Fitting a nanobody to the helices of an HPt domain

The target is an HPt domain-containing protein from Maricaulaceae, and its helical surface poses a problem of mixed chemistry. Leucine, isoleucine and alanine lie beside arginine, aspartate and glutamate. Covering nonpolar groups is usually favorable, but taking water away from a charge is costly, and a binder here must negotiate both.

Target sequence: MLDDNRTGADTALLDGAHLHRYTGGDIALEVELYGLLRGQIISTLDALARAGNDAVLWQRLIHTLKGAARGVGAMALGEVCAAQENQPGDPAAITAIRAVAGQTLEAIDTELERRAA

Starting nanobody: DVQLVESGGGLVQPGGSLRLSCAASGFTFSLLYTGWFRQAPGKEREFIGAISPFKGRTYYAISERGRFTISRDNSKNTLYLQMNSLRPEDTAVYYCAASSGGYRGRYRPSQYDYWGQGTLVTVSS

Backbone model:
């Protein structure tokens, strides 16, 4: 359900209108996509922590997360991924991605809880 | 990669109390839903309760009837289970677990991706 006003919501973190257009209004599909993104955020963060300075693996992991985030409407996560794509193993890059990912995960959890109520 | 290790199990008298700890490691632990399960011999794993990663909301199985309290300290990467008024029926192996899947199905073992090895709690006079 798109909240037109988004009172208390940050659409840069989770753009519900984007996802609603993408799914053609299929609410069950939206819930599924949020869940899939949640799992992918966690698995990618773990993989990034193990990747070290392997530039090919780093870029592949970030490129995949960037696309998944943008597809679901998690635009801030997509932006930080784009910004850090060429910074393999940089502790500042990992920290930046994790910070926005945490905010994105909290937004997903809040939205899924709202829909279950 | 998240790893979980339970401790604090042992022998306790009926009516007693015990605090279990779950030491966690891993880059993403603070982002996961976490919880406690137990398994008595010959039975399926039973949900005790869970705690959400961001707001610390707790969810308990109705059967525990307020005797158990789950808490979590992200600064120590540790999940706790405080058990009070213990009964012989509480005898089981206790497991901590973590889920990347979020809010849905948090009471189901199949929704948890990471498990500790378990710690045995025996309640007996």

All structures and binding effects here come from computation, and only experiments could confirm them. Residues are numbered sequentially along each chain, without an antibody numbering scheme.

The starting nanobody uses all three binding loops. CDR1 lies against the target's Arg38, Ile42, Leu45 and Arg98, CDR2 meets the helix bearing Leu105 and Glu113, and CDR3 reaches from Ile42 to Val31 and Leu112. Each step applies several edits to the parent, the best design so far. Edited residues always belong to the binder.

1. Phe54→Lys and Lys55→Asp in CDR2 come with Ser100→Phe in CDR3. Phe54 rests on target Gly102, Leu105 and Glu106, while Lys55 grazes Glu106 and Thr110. Ser100 touches target Ile42 and makes a backbone hydrogen bond to Arg38. Predicted affinity is far lower, and the parent stays. No reliable pose emerges, though putting a charge against a leucine could be costly.

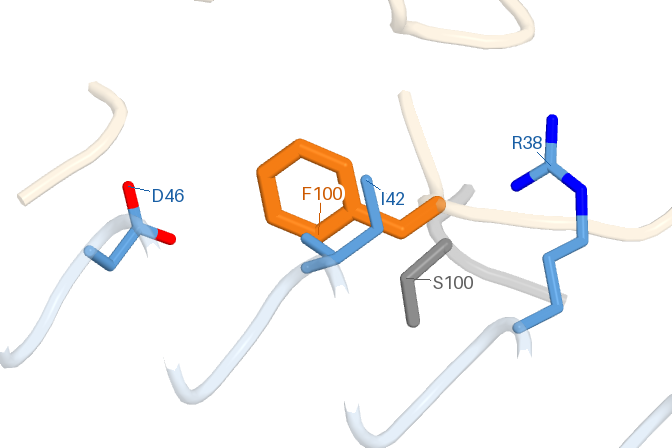
Ser100→Phe overlaid on the parent's pose near target Arg38, Ile42 and Asp46, with the old side chain gray, the new one orange and target residues blue. In every panel, a dashed line is a polar contact in that particular model; the description keeps to bonds found in a majority of the models.

2. Tyr33→Arg, Phe54→Tyr and Gly102→Val alter one residue in each loop. Tyr33 lies against target Arg38 and hydrogen-bonds to Glu113, Phe54 covers target Leu105, and binder Gly102 skims target Arg38 and Asp109. The variant has much lower predicted affinity and cannot be placed with confidence. Repulsion between the new arginine and target Arg38 is one possible cause.

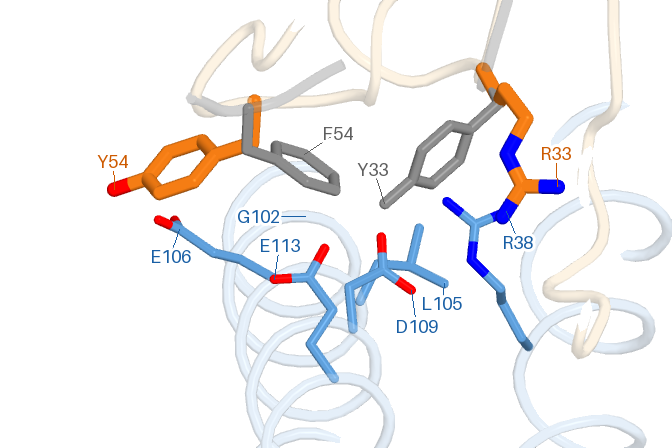
Phe54→Tyr and Tyr33→Arg overlaid on the parent's pose, with target Arg38, Leu105 and Glu113.

3. Ser100→Thr, Gly102→Ser and Tyr103→Phe all fall in CDR3, where the first two positions adjoin target Arg38 and Tyr103 leans on target Leu112 and Glu113. Predicted affinity is essentially unchanged, so the parent is kept. Thr100 preserves serine's contacts, Ser102 makes only glancing ones, and Phe103 meets target Glu113 and Ala116. The tyrosine hydroxyl appears dispensable.

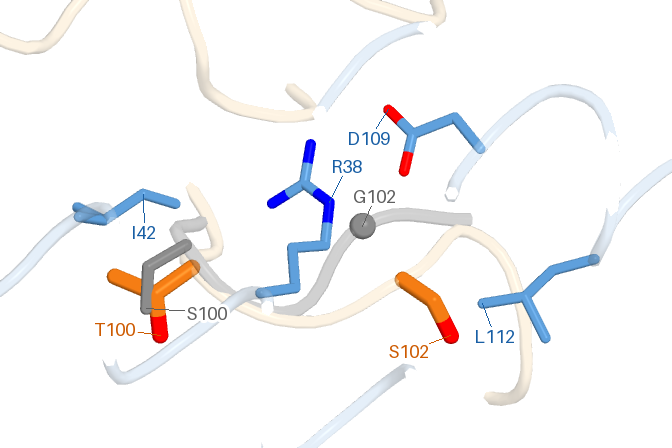
Ser100→Thr and Gly102→Ser beside target Arg38, Ile42, Asp109 and Leu112.

4. Tyr33→Phe removes the hydroxyl bonded to target Glu113, and Tyr103→Pro replaces the ring on target Leu112 and Glu113. Predicted affinity stays about level, and neither edit is retained. Phe33 only brushes target Arg38, but Pro103 keeps both of tyrosine's partners. Binder Tyr59 now hydrogen-bonds to target Glu113, perhaps compensating for the lost bond.

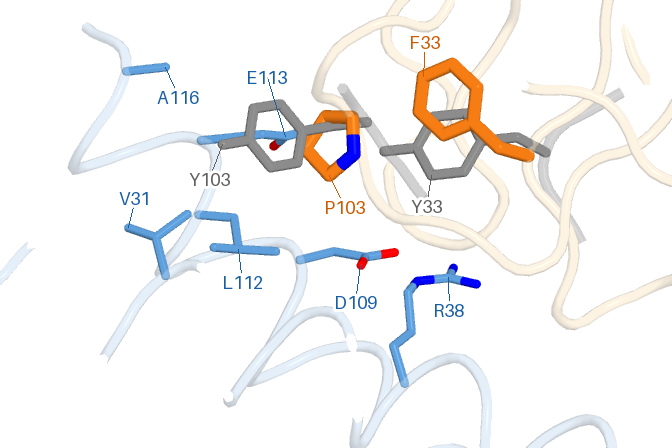
Tyr103→Pro and Tyr33→Phe with target Arg38, Leu112 and Glu113.

5. Leu32→Arg and Tyr33→Lys put positive charges in CDR1, replacing side chains that touch target Ile42 and Arg38, respectively. The result is far lower predicted affinity, with no dependable pose. A nonpolar isoleucine and a positive arginine probably offer these charges little in exchange for the water they would lose.

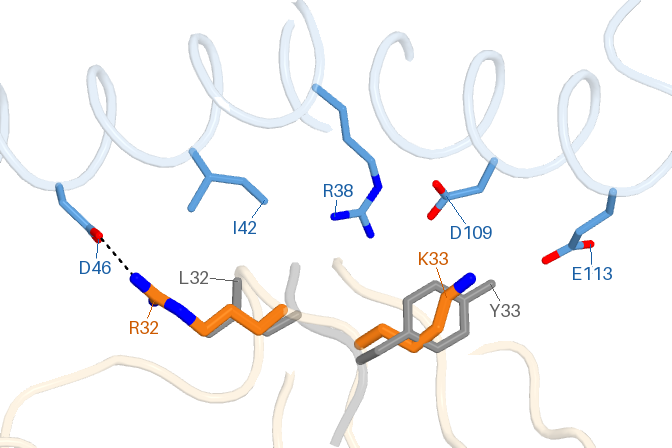
Tyr33→Lys and Leu32→Arg near target Arg38, Ile42 and Glu113.

6. Phe27→Leu in CDR1 accompanies Ser100→Glu and Tyr114→Trp in CDR3. Phe27 nestles among target Leu45, Ala49, Ile94 and Arg98, Ser100 adjoins target Ile42, and Tyr114 grazes target Asp46. Predicted affinity drops steeply, and the binding geometry is uncertain. Leucine may underfill the ring's space, or glutamate may sit poorly beside isoleucine.

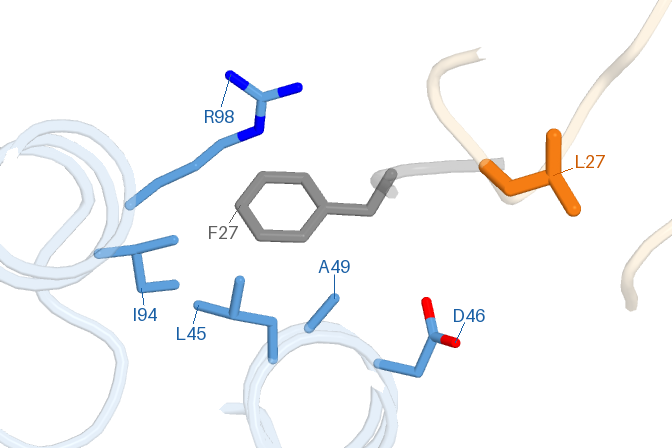
Phe27→Leu overlaid on the parent's pose among target Leu45, Ala49, Ile94 and Arg98.

7. Leu31→Phe in CDR1 joins Ser100→Thr and Gly101→Ala in CDR3. Leu31 contacts target Ile42, Arg98 and Leu105. Both it and Ser100 make backbone hydrogen bonds to target Arg38, which Gly101 only brushes. Predicted affinity is higher, and this variant becomes the parent. Phe31 keeps the backbone bond and trades target Ile42 for Leu45 and Gly102, while the CDR3 positions keep their contacts. The ring plausibly fills room left by the target glycine's lack of a side chain, although its contribution is not isolated.

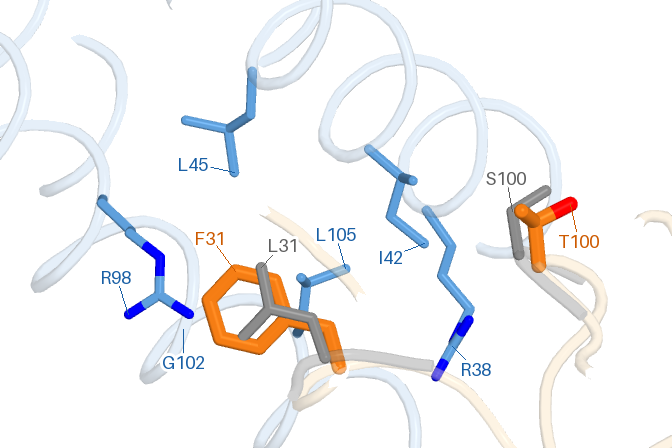
Leu31→Phe and Ser100→Thr with target Arg38, Ile42, Leu45, Arg98, Gly102 and Leu105.

8. Ser30→Arg and Leu32→Asn change CDR1, and Pro53→Tyr changes CDR2. Ser30 hydrogen-bonds to target Arg98, Leu32 covers target Ile42, and Pro53 lightly meets target Arg38 and Asp109. Much lower predicted affinity follows, without a trustworthy pose. Setting arginine against arginine could be responsible, as could losing leucine's nonpolar contact or proline's restraint on the loop.

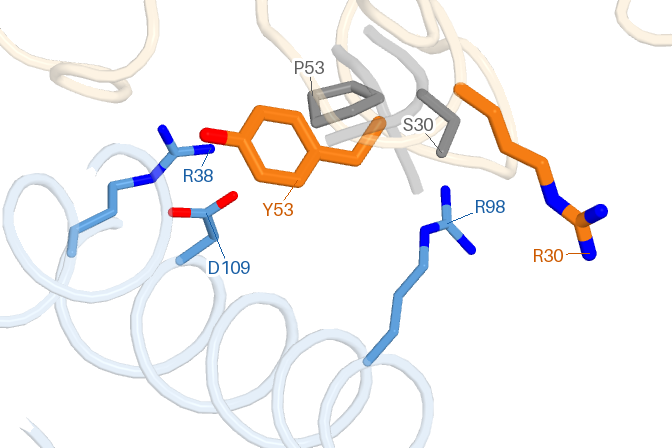
Pro53→Tyr and Ser30→Arg overlaid on the parent's pose, with target Arg38, Arg98 and Asp109.

9. Phe27→Ala, Ser30→Trp and Lys55→Ser replace the ring beside target Leu45 and Ile94, a hydrogen-bond partner of target Arg98, and a lysine that grazes target Thr110. Predicted affinity falls far below the parent's. No pose is convincing, but alanine would probably leave a hollow, and tryptophan may be too large for serine's place.

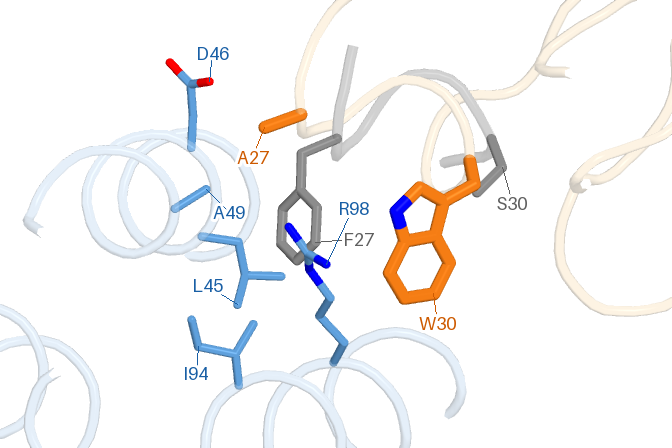
Phe27→Ala and Ser30→Trp beside target Leu45, Ala49, Ile94 and Arg98.

10. Phe54→His and Tyr103→Asn make two positions more polar. In this parent, Phe54 lies on target Leu105, Glu106 and Asp109, and Tyr103 on target Glu113 and Ala116. Affinity is predicted to be far lower. His54 gains a hydrogen bond to target Asp109 but leaves Leu105, and Asn103 makes only faint contact. The new bond apparently cannot repay the packing lost at the two sites.

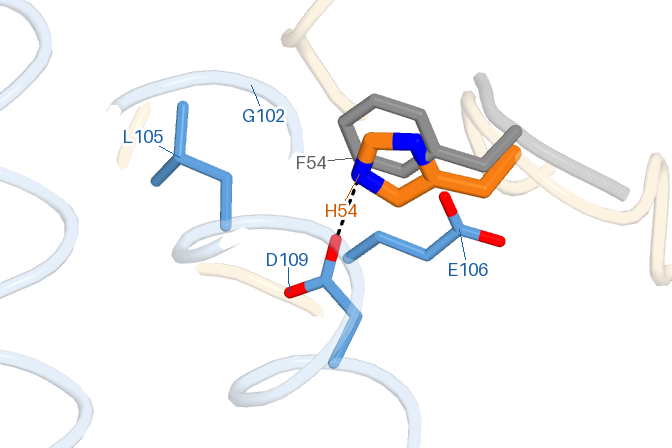
Phe54→His with target Gly102, Leu105, Glu106 and Asp109.

11. Ser30→Tyr, Tyr103→Asn and Arg104→Lys come together. Ser30 bonds to target Arg98, Tyr103 covers target Glu113 and Ala116, and Arg104 in CDR3 touches target Val31. The variant's predicted affinity is much lower, and its placement is unresolved. Crowding at binder position 30 or a polar group at 103 would fit earlier steps, but neither is tested alone.

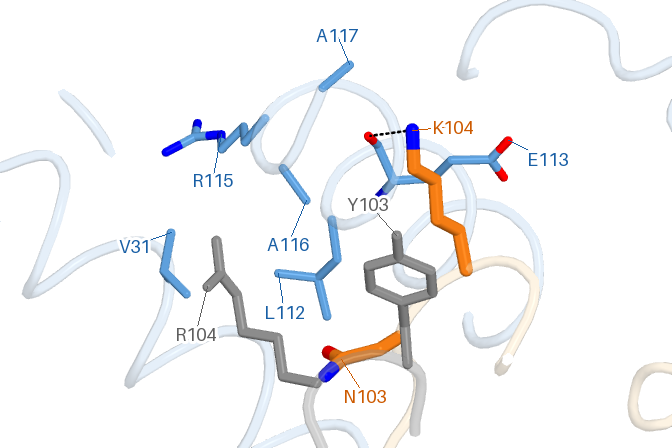
Tyr103→Asn and Arg104→Lys near target Val31, Leu112, Glu113 and Ala116.

12. Phe31→Leu, Phe54→Tyr and Lys55→Gly alter both rings that touch target Leu105, plus the lysine near target Thr110. Predicted affinity is sharply lower. Leu31 loses target Leu45, Gly102 and the backbone bond to Arg38. Tyr54 rests only on target Gly102, Gly55 has no lasting contact, and a salt bridge from binder Asp1 to target Arg50 disappears. Such scattered losses suggest that the whole nanobody sits less snugly.

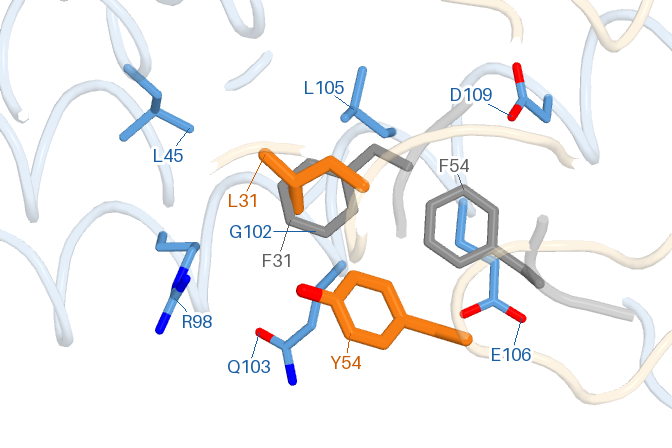
Phe31→Leu and Phe54→Tyr with target Leu45, Arg98, Gly102 and Leu105.

13. Arg104→Tyr and Asp113→Asn remove two charges from CDR3. Arg104 touches target Val31, whereas Asp113 has no consistent target partner. Predicted affinity comes out higher, and both edits pass into the parent. Tyr104 spans target Val31, Leu112 and Ala116, and binder Phe31 picks up target Ile42. A ring likely suits this nonpolar patch better than a charged side chain. Asn113 stays out of contact, though an indirect effect remains possible.

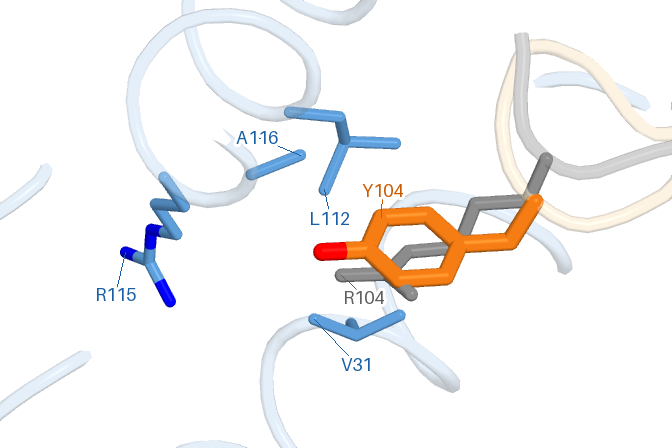
Arg104→Tyr among target Val31, Leu112, Arg115 and Ala116.

14. Tyr33→Phe and Gly102→Thr both border target Arg38, which the tyrosine presses against and the glycine skims. This pair gives lower predicted affinity. Thr102 settles against target Arg38 and Leu112, but Phe33 scarcely reaches that arginine. Binder Phe31 also loses target Ile42, and Tyr103 loses target Ala116. The added bulk may make its contacts by displacing others.

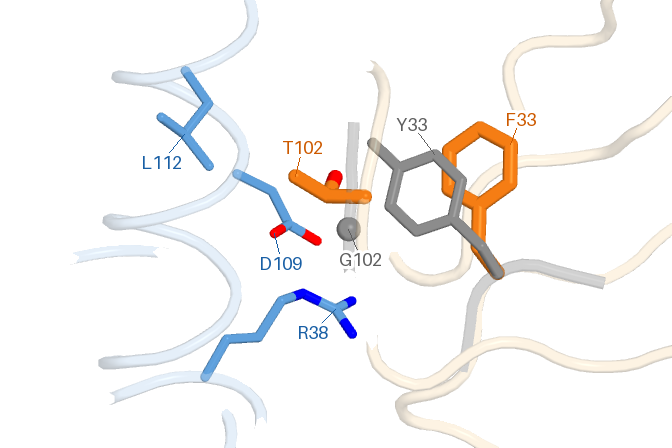
Gly102→Thr and Tyr33→Phe beside target Arg38, Asp109 and Leu112.

15. Leu32→Tyr and Tyr33→Phe change the CDR1 residues on target Ile42 and Arg38, while Gln111→Lys changes a CDR3 residue with no stable target contact. Predicted affinity is lower than the parent's. Both CDR1 contacts survive, and Tyr32 adds a hydrogen bond to target Asp46. However, binder Phe27 loses target Leu45, and binder Asp1 loses both its bridge to target Arg50 and its unfavorable approach to Asp46. Accommodating the larger ring may cost more than the bond returns.

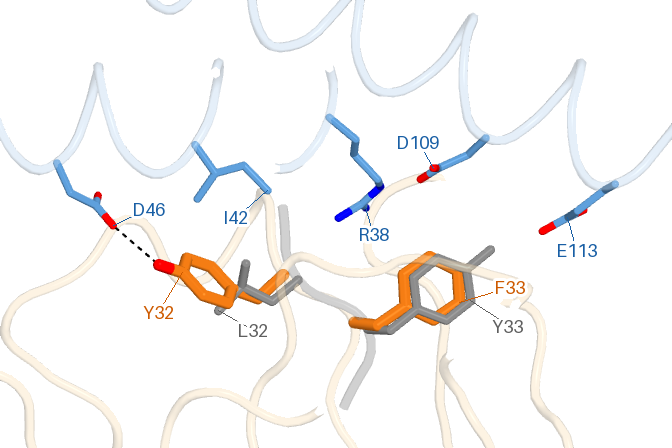
Tyr33→Phe and Leu32→Tyr with target Arg38, Ile42 and Asp46.

16. Thr28→Ile in CDR1 comes with two reversions, Phe31→Leu and Tyr104→Arg. Thr28 touches target Ile42 and Leu45 and hydrogen-bonds to Asp46, while the two rings cover the patches around target Leu105 and Val31. Predicted affinity is lower by a wide margin. Ile28 lacks the hydroxyl for that bond, Leu31 holds only target Leu105, and Arg104 misses target Ala116. Each loss could contribute.

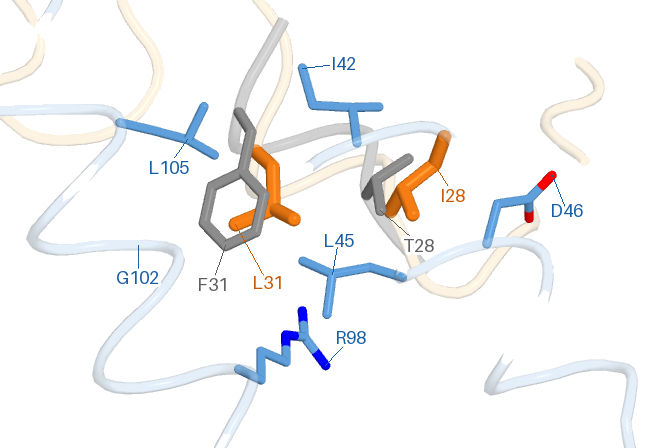
Phe31→Leu and Thr28→Ile near target Ile42, Leu45, Asp46 and Leu105.

17. Leu32→Ile and Thr100→Trp reshape two side chains that meet target Ile42. The outcome is lower predicted affinity. Both keep that contact, and Trp100 retains the backbone bond to target Arg38 while adding Gly39 and Ser43. Binder Phe31 loses target Ile42, which hints at crowding, but the contacts do not clearly explain the decline.

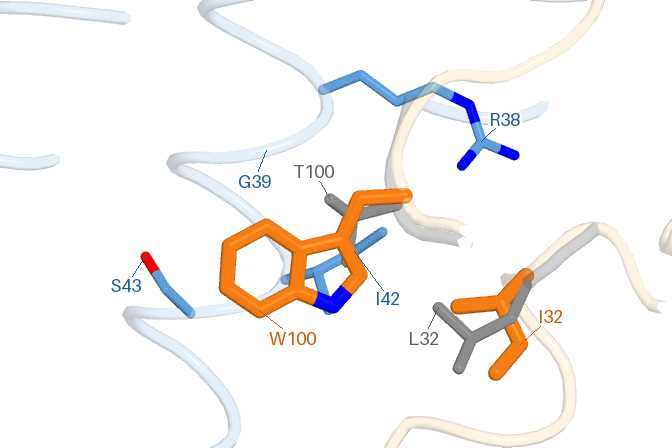
Thr100→Trp and Leu32→Ile with target Arg38, Gly39, Ile42 and Ser43.

18. Phe54→Tyr, Arg57→Tyr and Gly102→Trp replace the ring on target Leu105, a CDR2 arginine salt-bridged to target Glu113, and the glycine grazing target Arg38. Predicted affinity is far lower. Tyr54 keeps phenylalanine's contacts, but Tyr57 hardly reaches the glutamate and Trp102 finds no steady partner. Binder Tyr103 and Tyr104 also lose packing, so the broken bridge and a disturbed CDR3 are both plausible causes.

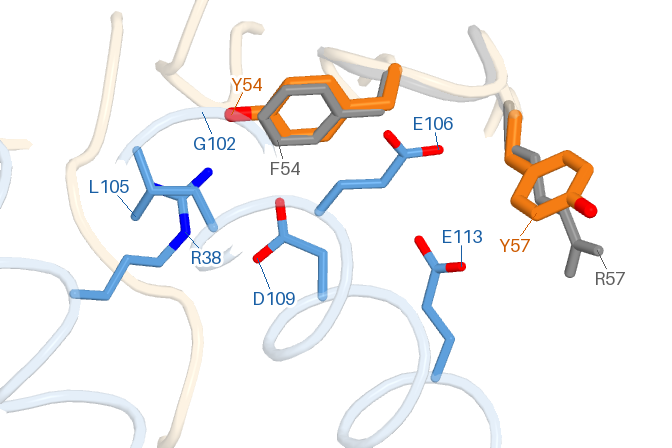
Phe54→Tyr and Arg57→Tyr beside target Leu105, Glu106, Asp109 and Glu113.

The best design overall comes from step 13. It carries Leu31→Phe, Ser100→Thr, Gly101→Ala, Arg104→Tyr and Asp113→Asn, and its predicted affinity is far higher than the starting nanobody's, with a confidently modelled interface.

Final sequence: DVQLVESGGGLVQPGGSLRLSCAASGFTFSFLYTGWFRQAPGKEREFIGAISPFKGRTYYAISERGRFTISRDNSKNTLYLQMNSLRPEDTAVYYCAASTAGYYGRYRPSQYNYWGQGTLVTVSS

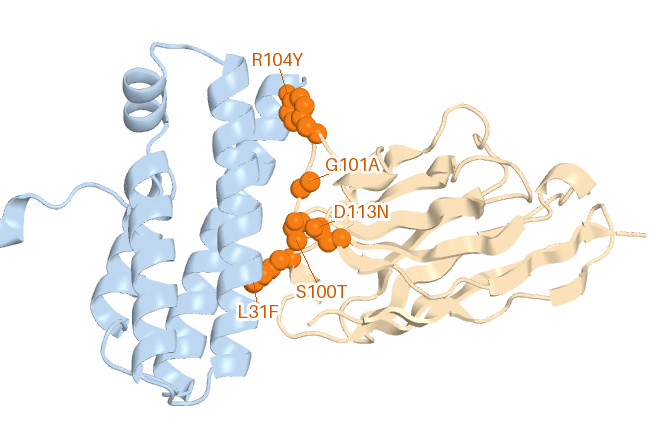
The final complex, with the target pale blue, the binder pale orange and side chains that differ from the start as orange spheres.

Against this target, the predictions favor aromatic rings on the nonpolar patches: binder Phe27 by target Leu45 and Ile94, Phe31 over target Gly102 and Leu105, Phe54 also on Leu105, and Tyr104 across target Val31, Leu112 and Ala116. Around them, they favor polar partners for the target's charges, pairing binder Thr28 with Asp46, Ser30 with Arg98, Arg57 with Glu113 and Asp1 with Arg50. Target Arg38 takes backbone hydrogen bonds with binder positions 31 and 100 and lies against Tyr33. Modest side chains, binder Leu32 and Thr100, suit target Ile42, while position 103 accepts tyrosine, phenylalanine or proline.

Because the edits come in groups, the warnings about single positions are inferences. The predictions disfavor positive charges at binder positions 32 and 33, bulky residues at 30, 100 and 102, asparagine at 103, and replacing phenylalanine at 27, 31 or 54. They also disfavor gaining a hydrogen bond at the expense of existing nonpolar packing.